# Side-chain replacements in a minibinder against a sulfur carrier protein

A glycine at the very end of the chain, which carries sulfur in the working protein, was the most distinctive residue of this binding site. The target was the molybdopterin synthase sulfur carrier subunit from Gammaproteobacteria, and the binder was a helical protein of 74 residues.

Target sequence: MIQVNYFARYRELLGSEQETLQWEPALASLRDLRERLVSRGELWAQTLGQANLMCARNQALCTLDEPLCDGDDIAFFPPVTGG

Starting binder: SYHLSQDQKDNAYIVLLQMQPAVPELELLDLYDMVRAFETDKEFPESFDKLMNGNVEERKKIIEKLIKRYKELQ

This is the structural model for those sequences.
Amino acid sequence: MIQVNYFARYRELLGSEQETLQWEPALASLRDLRERLVSRGELWAQTLGQANLMCARNQALCTLDEPLCDGDDIAFFPPVTGG
Amino acid sequence: SYHLSQDQKDNAYIVLLQMQPAVPELELLDLYDMVRAFETDKEFPESFDKLMNGNVEERKKIIEKLIKRYKELQ
């Protein structure tokens, strides 16, 4: 199982802060996971398909090229402005 | 003590993640627990405002203080 967390505007727009997904070999990277979520429909595509999307794996900031493993805790969030 | 809204928790967590290059120790800590440490920070809300709206150096100072307080609560 993979835990996926949505923060700030993503949480508000999707109406969900967290969900659990079954890991499978086709979900080999955070990019694969994002594409799966985007494919759910227009709301998901408009929210998680933005070029400025940021992600973290197990509380460490990373890129979408990061390998995804069973048991991972993944976060998707927009950048915080300021500073 | 103070109670953070869900939006405040989300934004604080995001800032802590984005500051990992400047404060590498953050990769070794539970960031959810660190966000909760704000609720016991007697300099709240000024500390929270500096975290959210401050420059890199101001954010770094707040984060270093939070790490120290978090370790004291362990």
């Amino acid at each position: 199982m993979i835990q996926v967390n949505y923060f700030a505007r993503y949480r508000e727009l999707l109406g969900s802060e967290q969900e659990t997904l079954q890991w499978e070999p086709a979900l080999a990277s955070l990019r694969d996971l994002r594409e799966r979520l985007v494919s759910r429909g227009e709301l998901w595509a408009q929210t998680l398909g933005q070029a400025n999307l940021m992600c973290a794996r197990n509380q460490a900031l990373c890129t979408l090229d990061e390998p995804l493993c069973d048991g991972d805790d993944i976060a998707f969030f927009p950048p915080v402005t300021g500073g | 003590s103070y109670h953070l809204s869900q939006d405040q928790k989300d934004n604080a967590y995001i800032v802590l993640l984005q500051m990992q290059p400047a404060v590498p120790e953050l990769e070794l800590l539970d960031l959810y627990d660190m966000v909760r440490a704000f609720e016991t920070d007697k300099e709240f809300p000024e500390s929270f405002d500096k975290l959210m709206n401050g420059n890199v150096e101001e954010r770094k100072k707040i984060i270093e203080k939070l790490i120290k307080r978090y370790k004291e609560l362990q």

All structures and binding effects described here were predicted by computation, not measured. Each variant was made from, and compared with, the best design so far, called the baseline.

## 1. Arginine in place of Glu27

Our model suggested that arginine in place of Glu27, in binder helix 2, enhanced recognition of the target. The glutamate had made no steady contact, whereas arginine grazed target Ala60 and Leu61. Binder Tyr13 gained packing against target Gln59, and binder Gln18 against target Phe77 and Val80, although binder Asp10 lost its packing on target Ala8. The benefit may therefore have been partly indirect. Arg27 was carried forward.

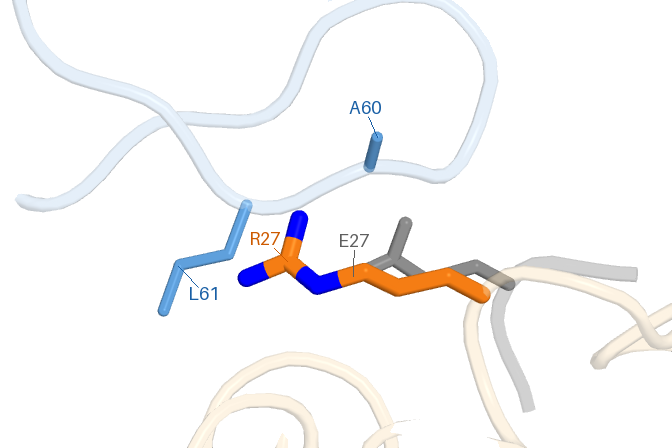
Arginine in place of Glu27 near target Ala60 and Leu61, with the old side chain gray, the new one orange and target residues blue. Here and below, any dashes link polar atoms that lie close in one sampled model; the text counts only contacts that most of the models share.

## 2. Tryptophan in place of Leu17

Tryptophan in place of Leu17, in helix 1, was a large predicted regression from the baseline. Leucine had rested against target Ala56, Gln59 and Phe77, but the variant could not be placed reliably on the target. The double ring was probably too large for that space.

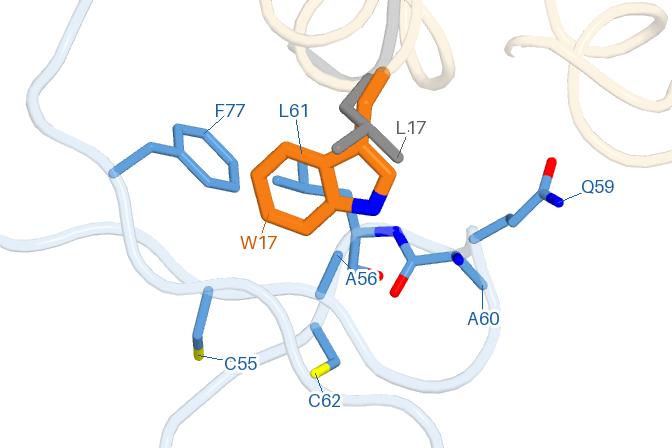
Tryptophan in place of Leu17, laid onto the baseline pose near target Ala56, Gln59 and Phe77.

## 3. Glutamate in place of Gln18

With glutamate in place of Gln18, in helix 1, predicted binding was down against the baseline. Glutamate kept the hydrogen bond to the backbone of target Val80 and added one to Thr81, but lost glutamine's packing against Met54, Phe77, Pro79 and Val80. A charge presumably suited this nonpolar patch less well than a neutral amide.

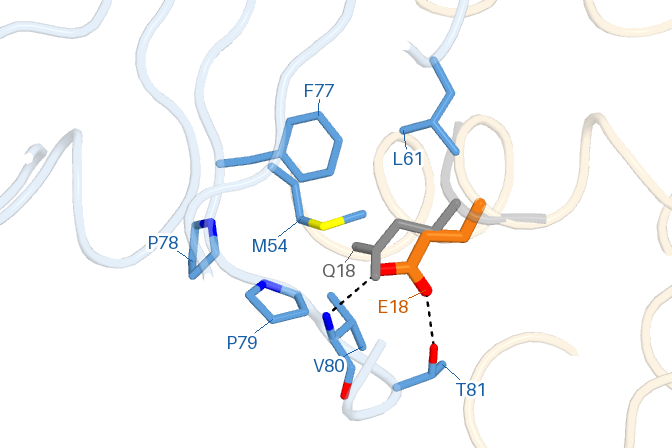
Glutamate in place of Gln18, with target Met54, Phe77, Val80 and Thr81.

## 4. Aspartate in place of Tyr32

The model suggested that aspartate in place of Tyr32, in helix 3, left recognition about the same. Packing against target Gln59 gave way to a hydrogen bond with that residue, apparently an even exchange. The baseline kept its tyrosine.

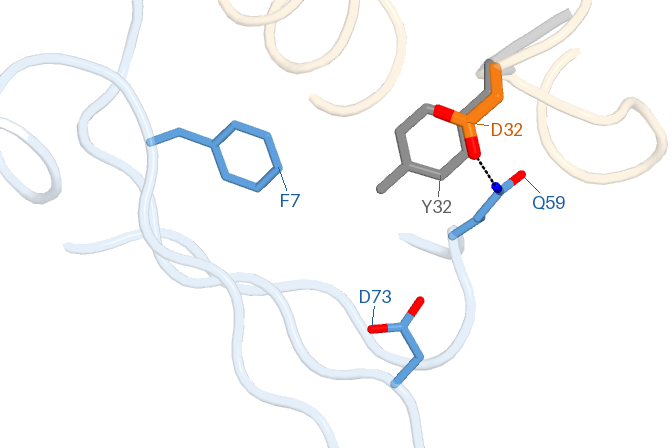
Aspartate in place of Tyr32, with target Phe7, Gln59 and Asp73.

## 5. Methionine in place of Leu17

Methionine in place of Leu17 was a computed step back from the baseline. Of leucine's target partners, it retained Phe77 but lost Ala56 and Gln59, and binder Tyr13 and Gln18 also lost some packing. Together with the tryptophan result, this implied that a compact, branched side chain fitted better than a longer or bulkier one.

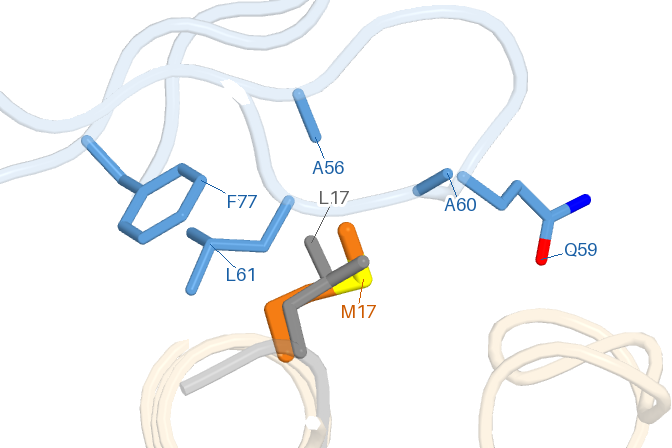
Methionine in place of Leu17, with target Ala56, Gln59 and Phe77.

## 6. Valine in place of Tyr13, glutamate in place of Gln18

With valine in place of Tyr13 and glutamate in place of Gln18, predicted binding fell far below the baseline. No dependable model of the complex emerged. Tyr13, in helix 1, had lain against target Phe7 and Gln59. Because Glu18 alone had been less damaging, removing the aromatic ring probably added to the loss.

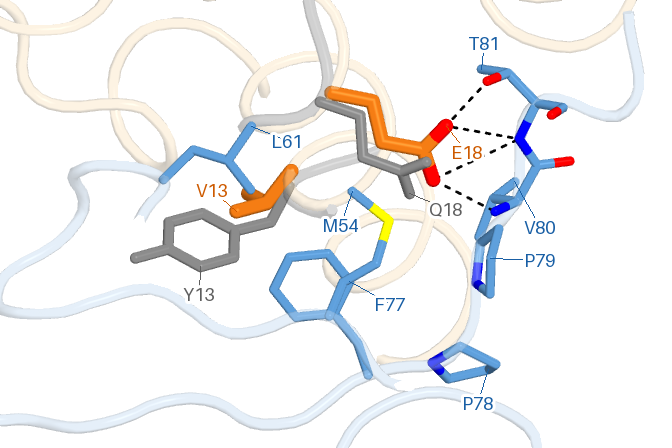
Valine in place of Tyr13 and glutamate in place of Gln18, with target Met54, Phe77 and Val80.

## 7. Asparagine in place of Gln20

Our model suggested that asparagine in place of Gln20, in helix 1, greatly hindered recognition. Glutamine had formed hydrogen bonds to the target backbone at Gln59 and Leu61, and without it the binder's position was uncertain. Asparagine offered the same amide on a chain one carbon shorter, so reach seemed to matter.

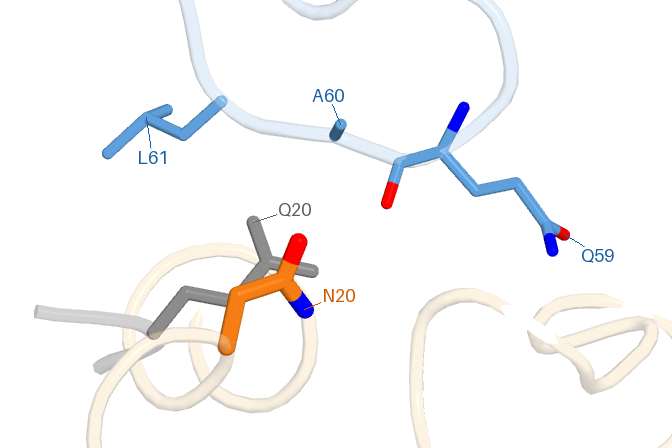
Asparagine in place of Gln20, with target Gln59, Ala60 and Leu61.

## 8. Isoleucine in place of Leu29

Isoleucine in place of Leu29, in the loop before helix 3, was a predicted improvement on the baseline. Both side chains only brushed target Gln59. Elsewhere, a close approach between the like charges of binder Asp7 and target Glu12 disappeared, as did the packing of binder Tyr32 on target Gln59. These contacts did not clearly explain the gain. Ile29 joined Arg27 in the baseline.

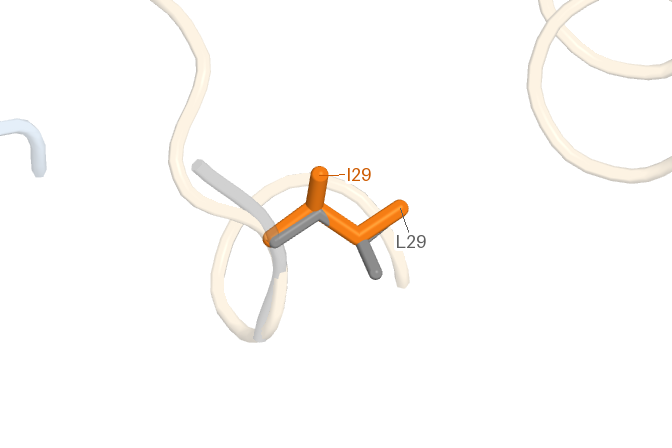
Isoleucine in place of Leu29, with no target residue near enough to draw.

## 9. Tyrosine in place of Asp30

With tyrosine in place of Asp30, in the same loop, computed binding was sharply down. Aspartate had made a hydrogen bond to target Gln59, while the variant had no trustworthy bound arrangement. The loop may have needed a small polar residue here.

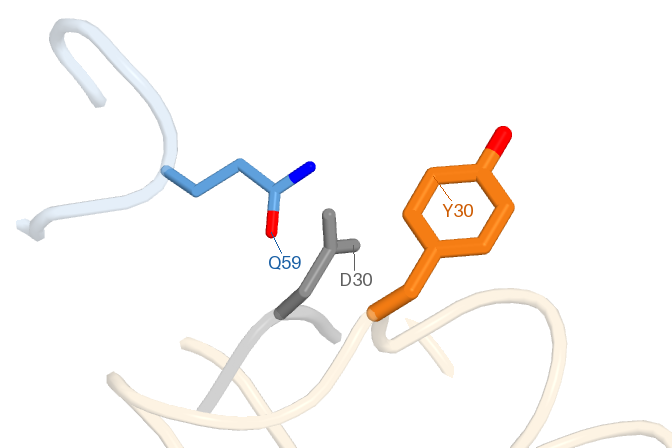
Tyrosine in place of Asp30, with target Gln59.

## 10. Alanine in place of Val56, lysine in place of Glu72

The model suggested that alanine in place of Val56, together with lysine in place of Glu72, severely hindered recognition. Neither original residue, both in helix 5, had touched the target steadily, yet the complex became uncertain. The contacts offered no explanation, and neither replacement could be blamed individually.

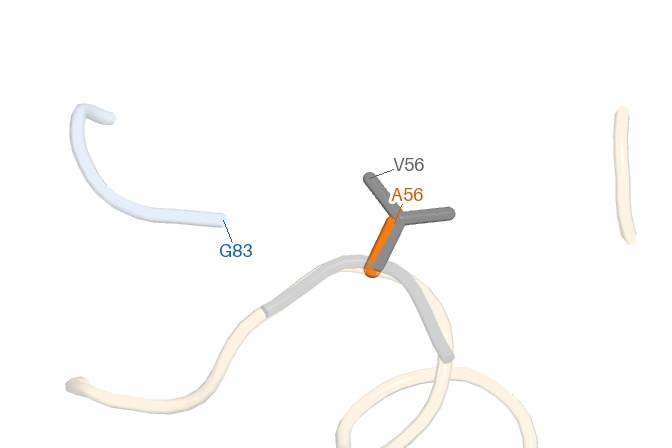
Alanine in place of Val56, laid onto the baseline pose near target Gly83.

## 11. Phenylalanine in place of both Asp30 and Leu31

Phenylalanine in place of both Asp30 and Leu31 was a large predicted regression. Each original residue had formed a hydrogen bond with target Gln59, Leu31 through its backbone, and the variant could not be positioned with confidence. Two rings may have crowded the start of helix 3, though their effects were not separable.

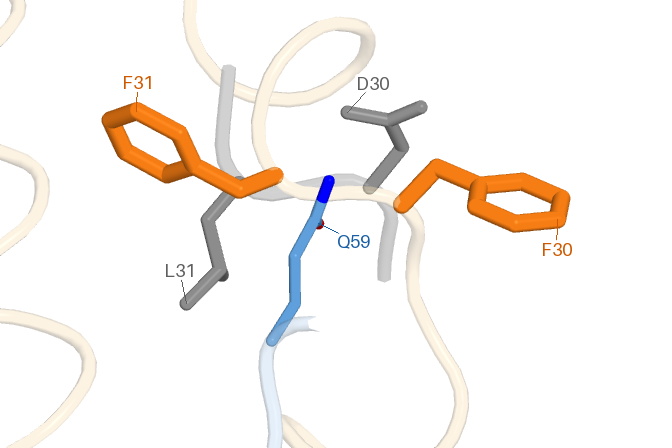
Phenylalanine in place of Asp30 and Leu31, with target Gln59.

## 12. Glutamate in place of Asn11

With glutamate in place of Asn11, in helix 1, predicted binding was essentially flat against the baseline. Neither side chain had a lasting target contact, which probably explained why the charge was tolerated. Asn11 was retained.

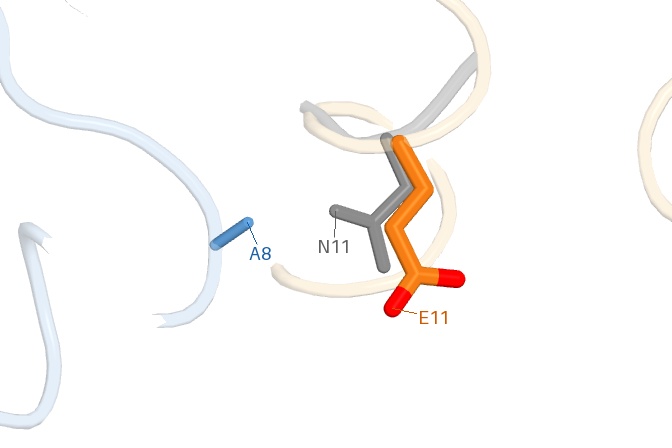
Glutamate in place of binder Asn11, with target Ala8.

## 13. Phenylalanine in place of Asp10

Our model suggested that phenylalanine in place of Asp10, in helix 1, strongly hindered recognition. The variant yielded no reliable complex. Aspartate had packed against target Phe7 in the baseline, and in the starting design it had also formed a salt bridge with target Arg11 and a hydrogen bond to the Ala8 backbone. A phenyl ring could supply neither polar interaction and may also have been too bulky.

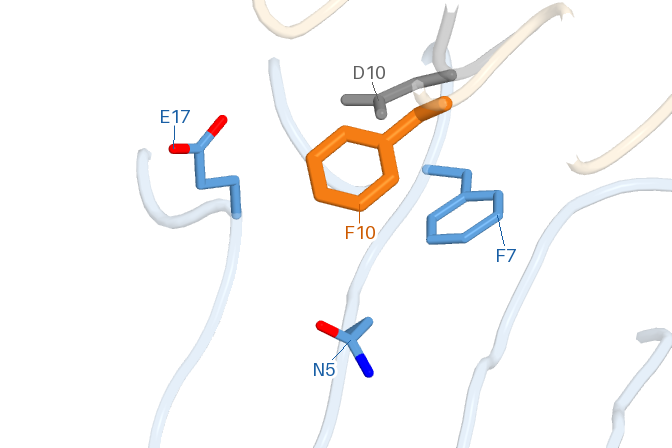
Phenylalanine in place of Asp10, with target Asn5, Phe7 and Glu17.

## 14. Isoleucine in place of Gln18

Isoleucine in place of Gln18 was a computed regression from the baseline. It touched only target Met54, giving up the packing against Phe77, Pro79 and Val80 and the hydrogen bonds to the backbone of Pro78 and Val80. Since glutamate had also fared worse, the position appeared to prefer a side chain that was both neutral and able to donate hydrogen bonds.

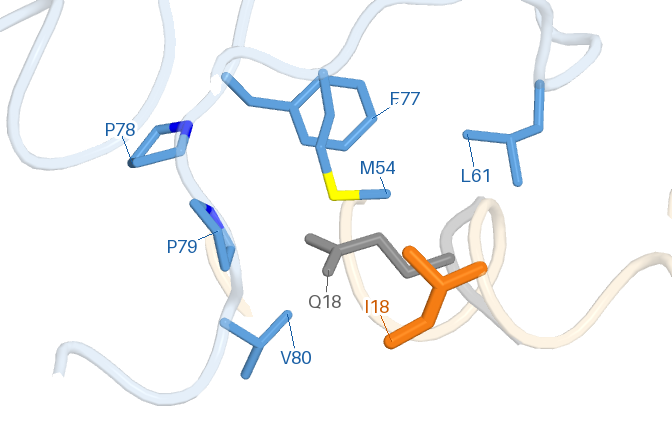
Isoleucine in place of Gln18, with target Met54 and Phe77 through Val80.

## 15. Phenylalanine in place of Ile14, glutamate in place of Val15

With phenylalanine in place of Ile14 and glutamate in place of Val15, both in helix 1, predicted binding dropped steeply. Ile14 had nestled among target Phe7, Phe77 and Val80, and Val15 had leaned on Val80, but the variant had no convincing placement. Added bulk, a charge beside a hydrophobic surface, or both could have been responsible.

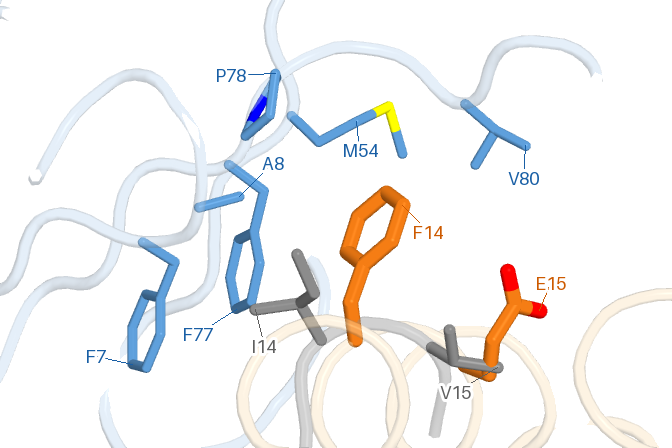
Phenylalanine in place of Ile14 and glutamate in place of Val15, with target Phe7, Phe77 and Val80.

## 16. Glutamate in place of Arg27

The model suggested that glutamate in place of Arg27 hindered recognition. In this baseline, arginine donated a hydrogen bond to the backbone of target Leu61, whereas glutamate found no steady partner. The packing that binder Tyr13 and Gln18 had gained in variant 1 also vanished, supporting the inference that arginine helped to seat helix 1.

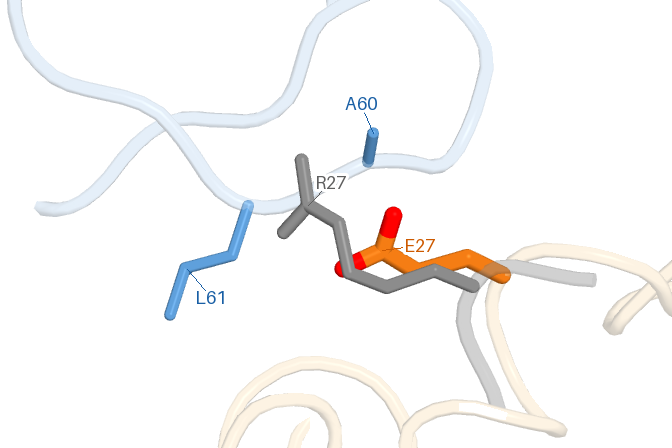
Glutamate in place of Arg27, with target Ala60 and Leu61.

## 17. Leucine in place of Asp30

Leucine in place of Asp30 was a large predicted step back. The hydrogen bond to target Gln59 dwindled to a glancing contact. Leucine was not aromatic, so ring size alone could not account for the losses at this position. More likely the carboxylate mattered, either for meeting the target or for shaping the turn into helix 3.

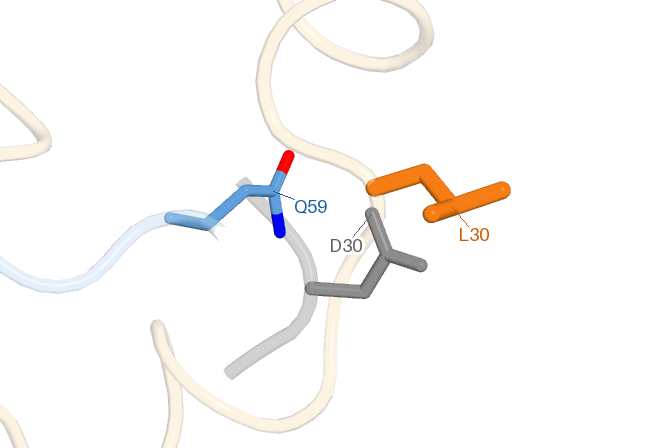
Leucine in place of Asp30, with target Gln59.

## 18. Serine in place of Leu31, alanine in place of Pro45

With serine in place of Leu31 and alanine in place of Pro45, predicted binding rose far above the baseline. Position 31 kept its backbone hydrogen bond to target Gln59, and position 45, in helix 4, still had no steady contact. Binder Gln6 gained packing on target Arg11, and binder Asp10 a hydrogen bond to the backbone of target Ala8. However, binder Tyr13, Leu17 and Gln18 lost some packing, and binder Asp7 again approached target Glu12.

These mixed changes did not explain so large a gain. Serine may have suited the start of helix 3, or alanine may have steadied helix 4, but neither was tested alone. Both were carried forward.

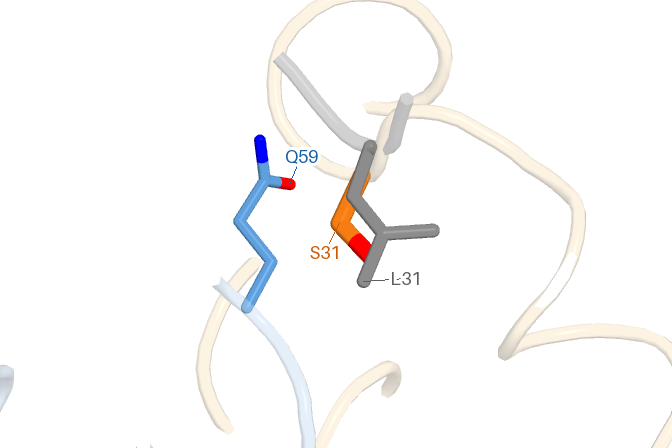
Serine in place of Leu31, with target Gln59.

## 19. Alanine in place of Arg59

Our model suggested that alanine in place of Arg59, in binder helix 5, greatly hindered recognition. Arginine had made a hydrogen bond to the backbone of target Val80, while alanine had no steady contact. Binder Gln6, Asp10 and Asn11 also lost packing on target Arg11, Ala8 and Val80, respectively. The long side chain probably helped to hold the target's tail, and it was retained.

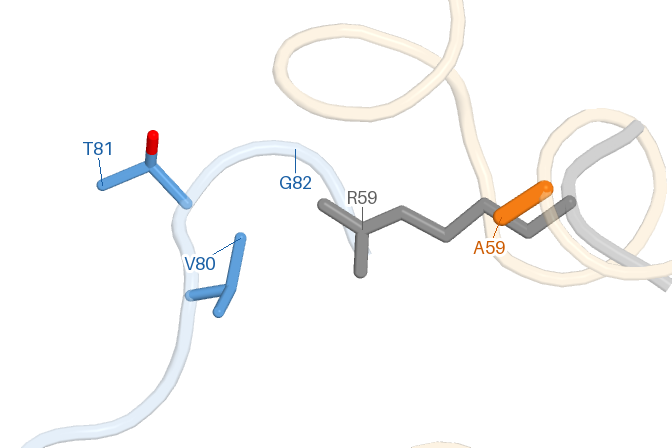
Alanine in place of binder Arg59, with target Val80, Thr81 and Gly82.

## What the target wanted from a binder

The best design carried Arg27, Ile29, Ser31 and Ala45. Its predicted binding was far better than that of the starting design, and its interface was modelled with confidence.

Final binder: SYHLSQDQKDNAYIVLLQMQPAVPELRLIDSYDMVRAFETDKEFAESFDKLMNGNVEERKKIIEKLIKRYKELQ

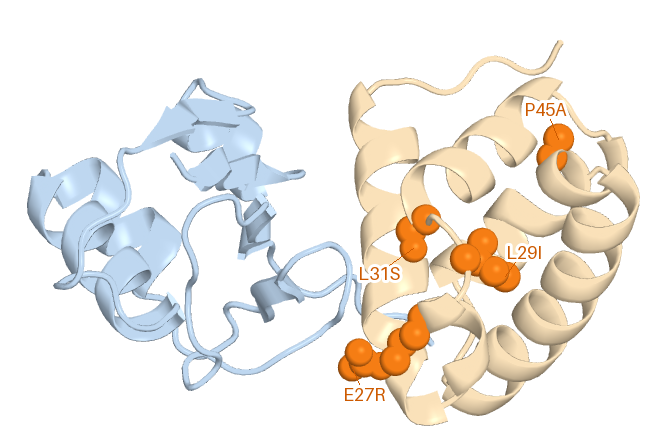
The final complex, with the target pale blue, the binder pale orange and side chains that differ from the start as orange spheres.

The predictions favored an interface carried by binder helix 1, with aromatic Tyr13 and branched, hydrophobic Ile14, Val15 and Leu17 covering target Phe7, Phe77 and Val80. Around this core they favored polar side chains that reached the target backbone: Asp10 at Ala8, with a salt bridge to target Arg11; Gln18 and Arg59 at Val80; Gln20 at Gln59 and Leu61; and Arg27 at Leu61. The backbone of binder Asn53 and Gly54 met the target's terminal Gly83. Near target Gln59, the preferred binder residues were Ile29, Asp30 and Ser31, the last tested only alongside Ala45.

The predictions argued against longer or bulkier residues at binder position 17, acidic or purely nonpolar ones at 18, a shorter amide at 20, an acid at 27, large hydrophobic groups at 10 and 30, and truncation at 59.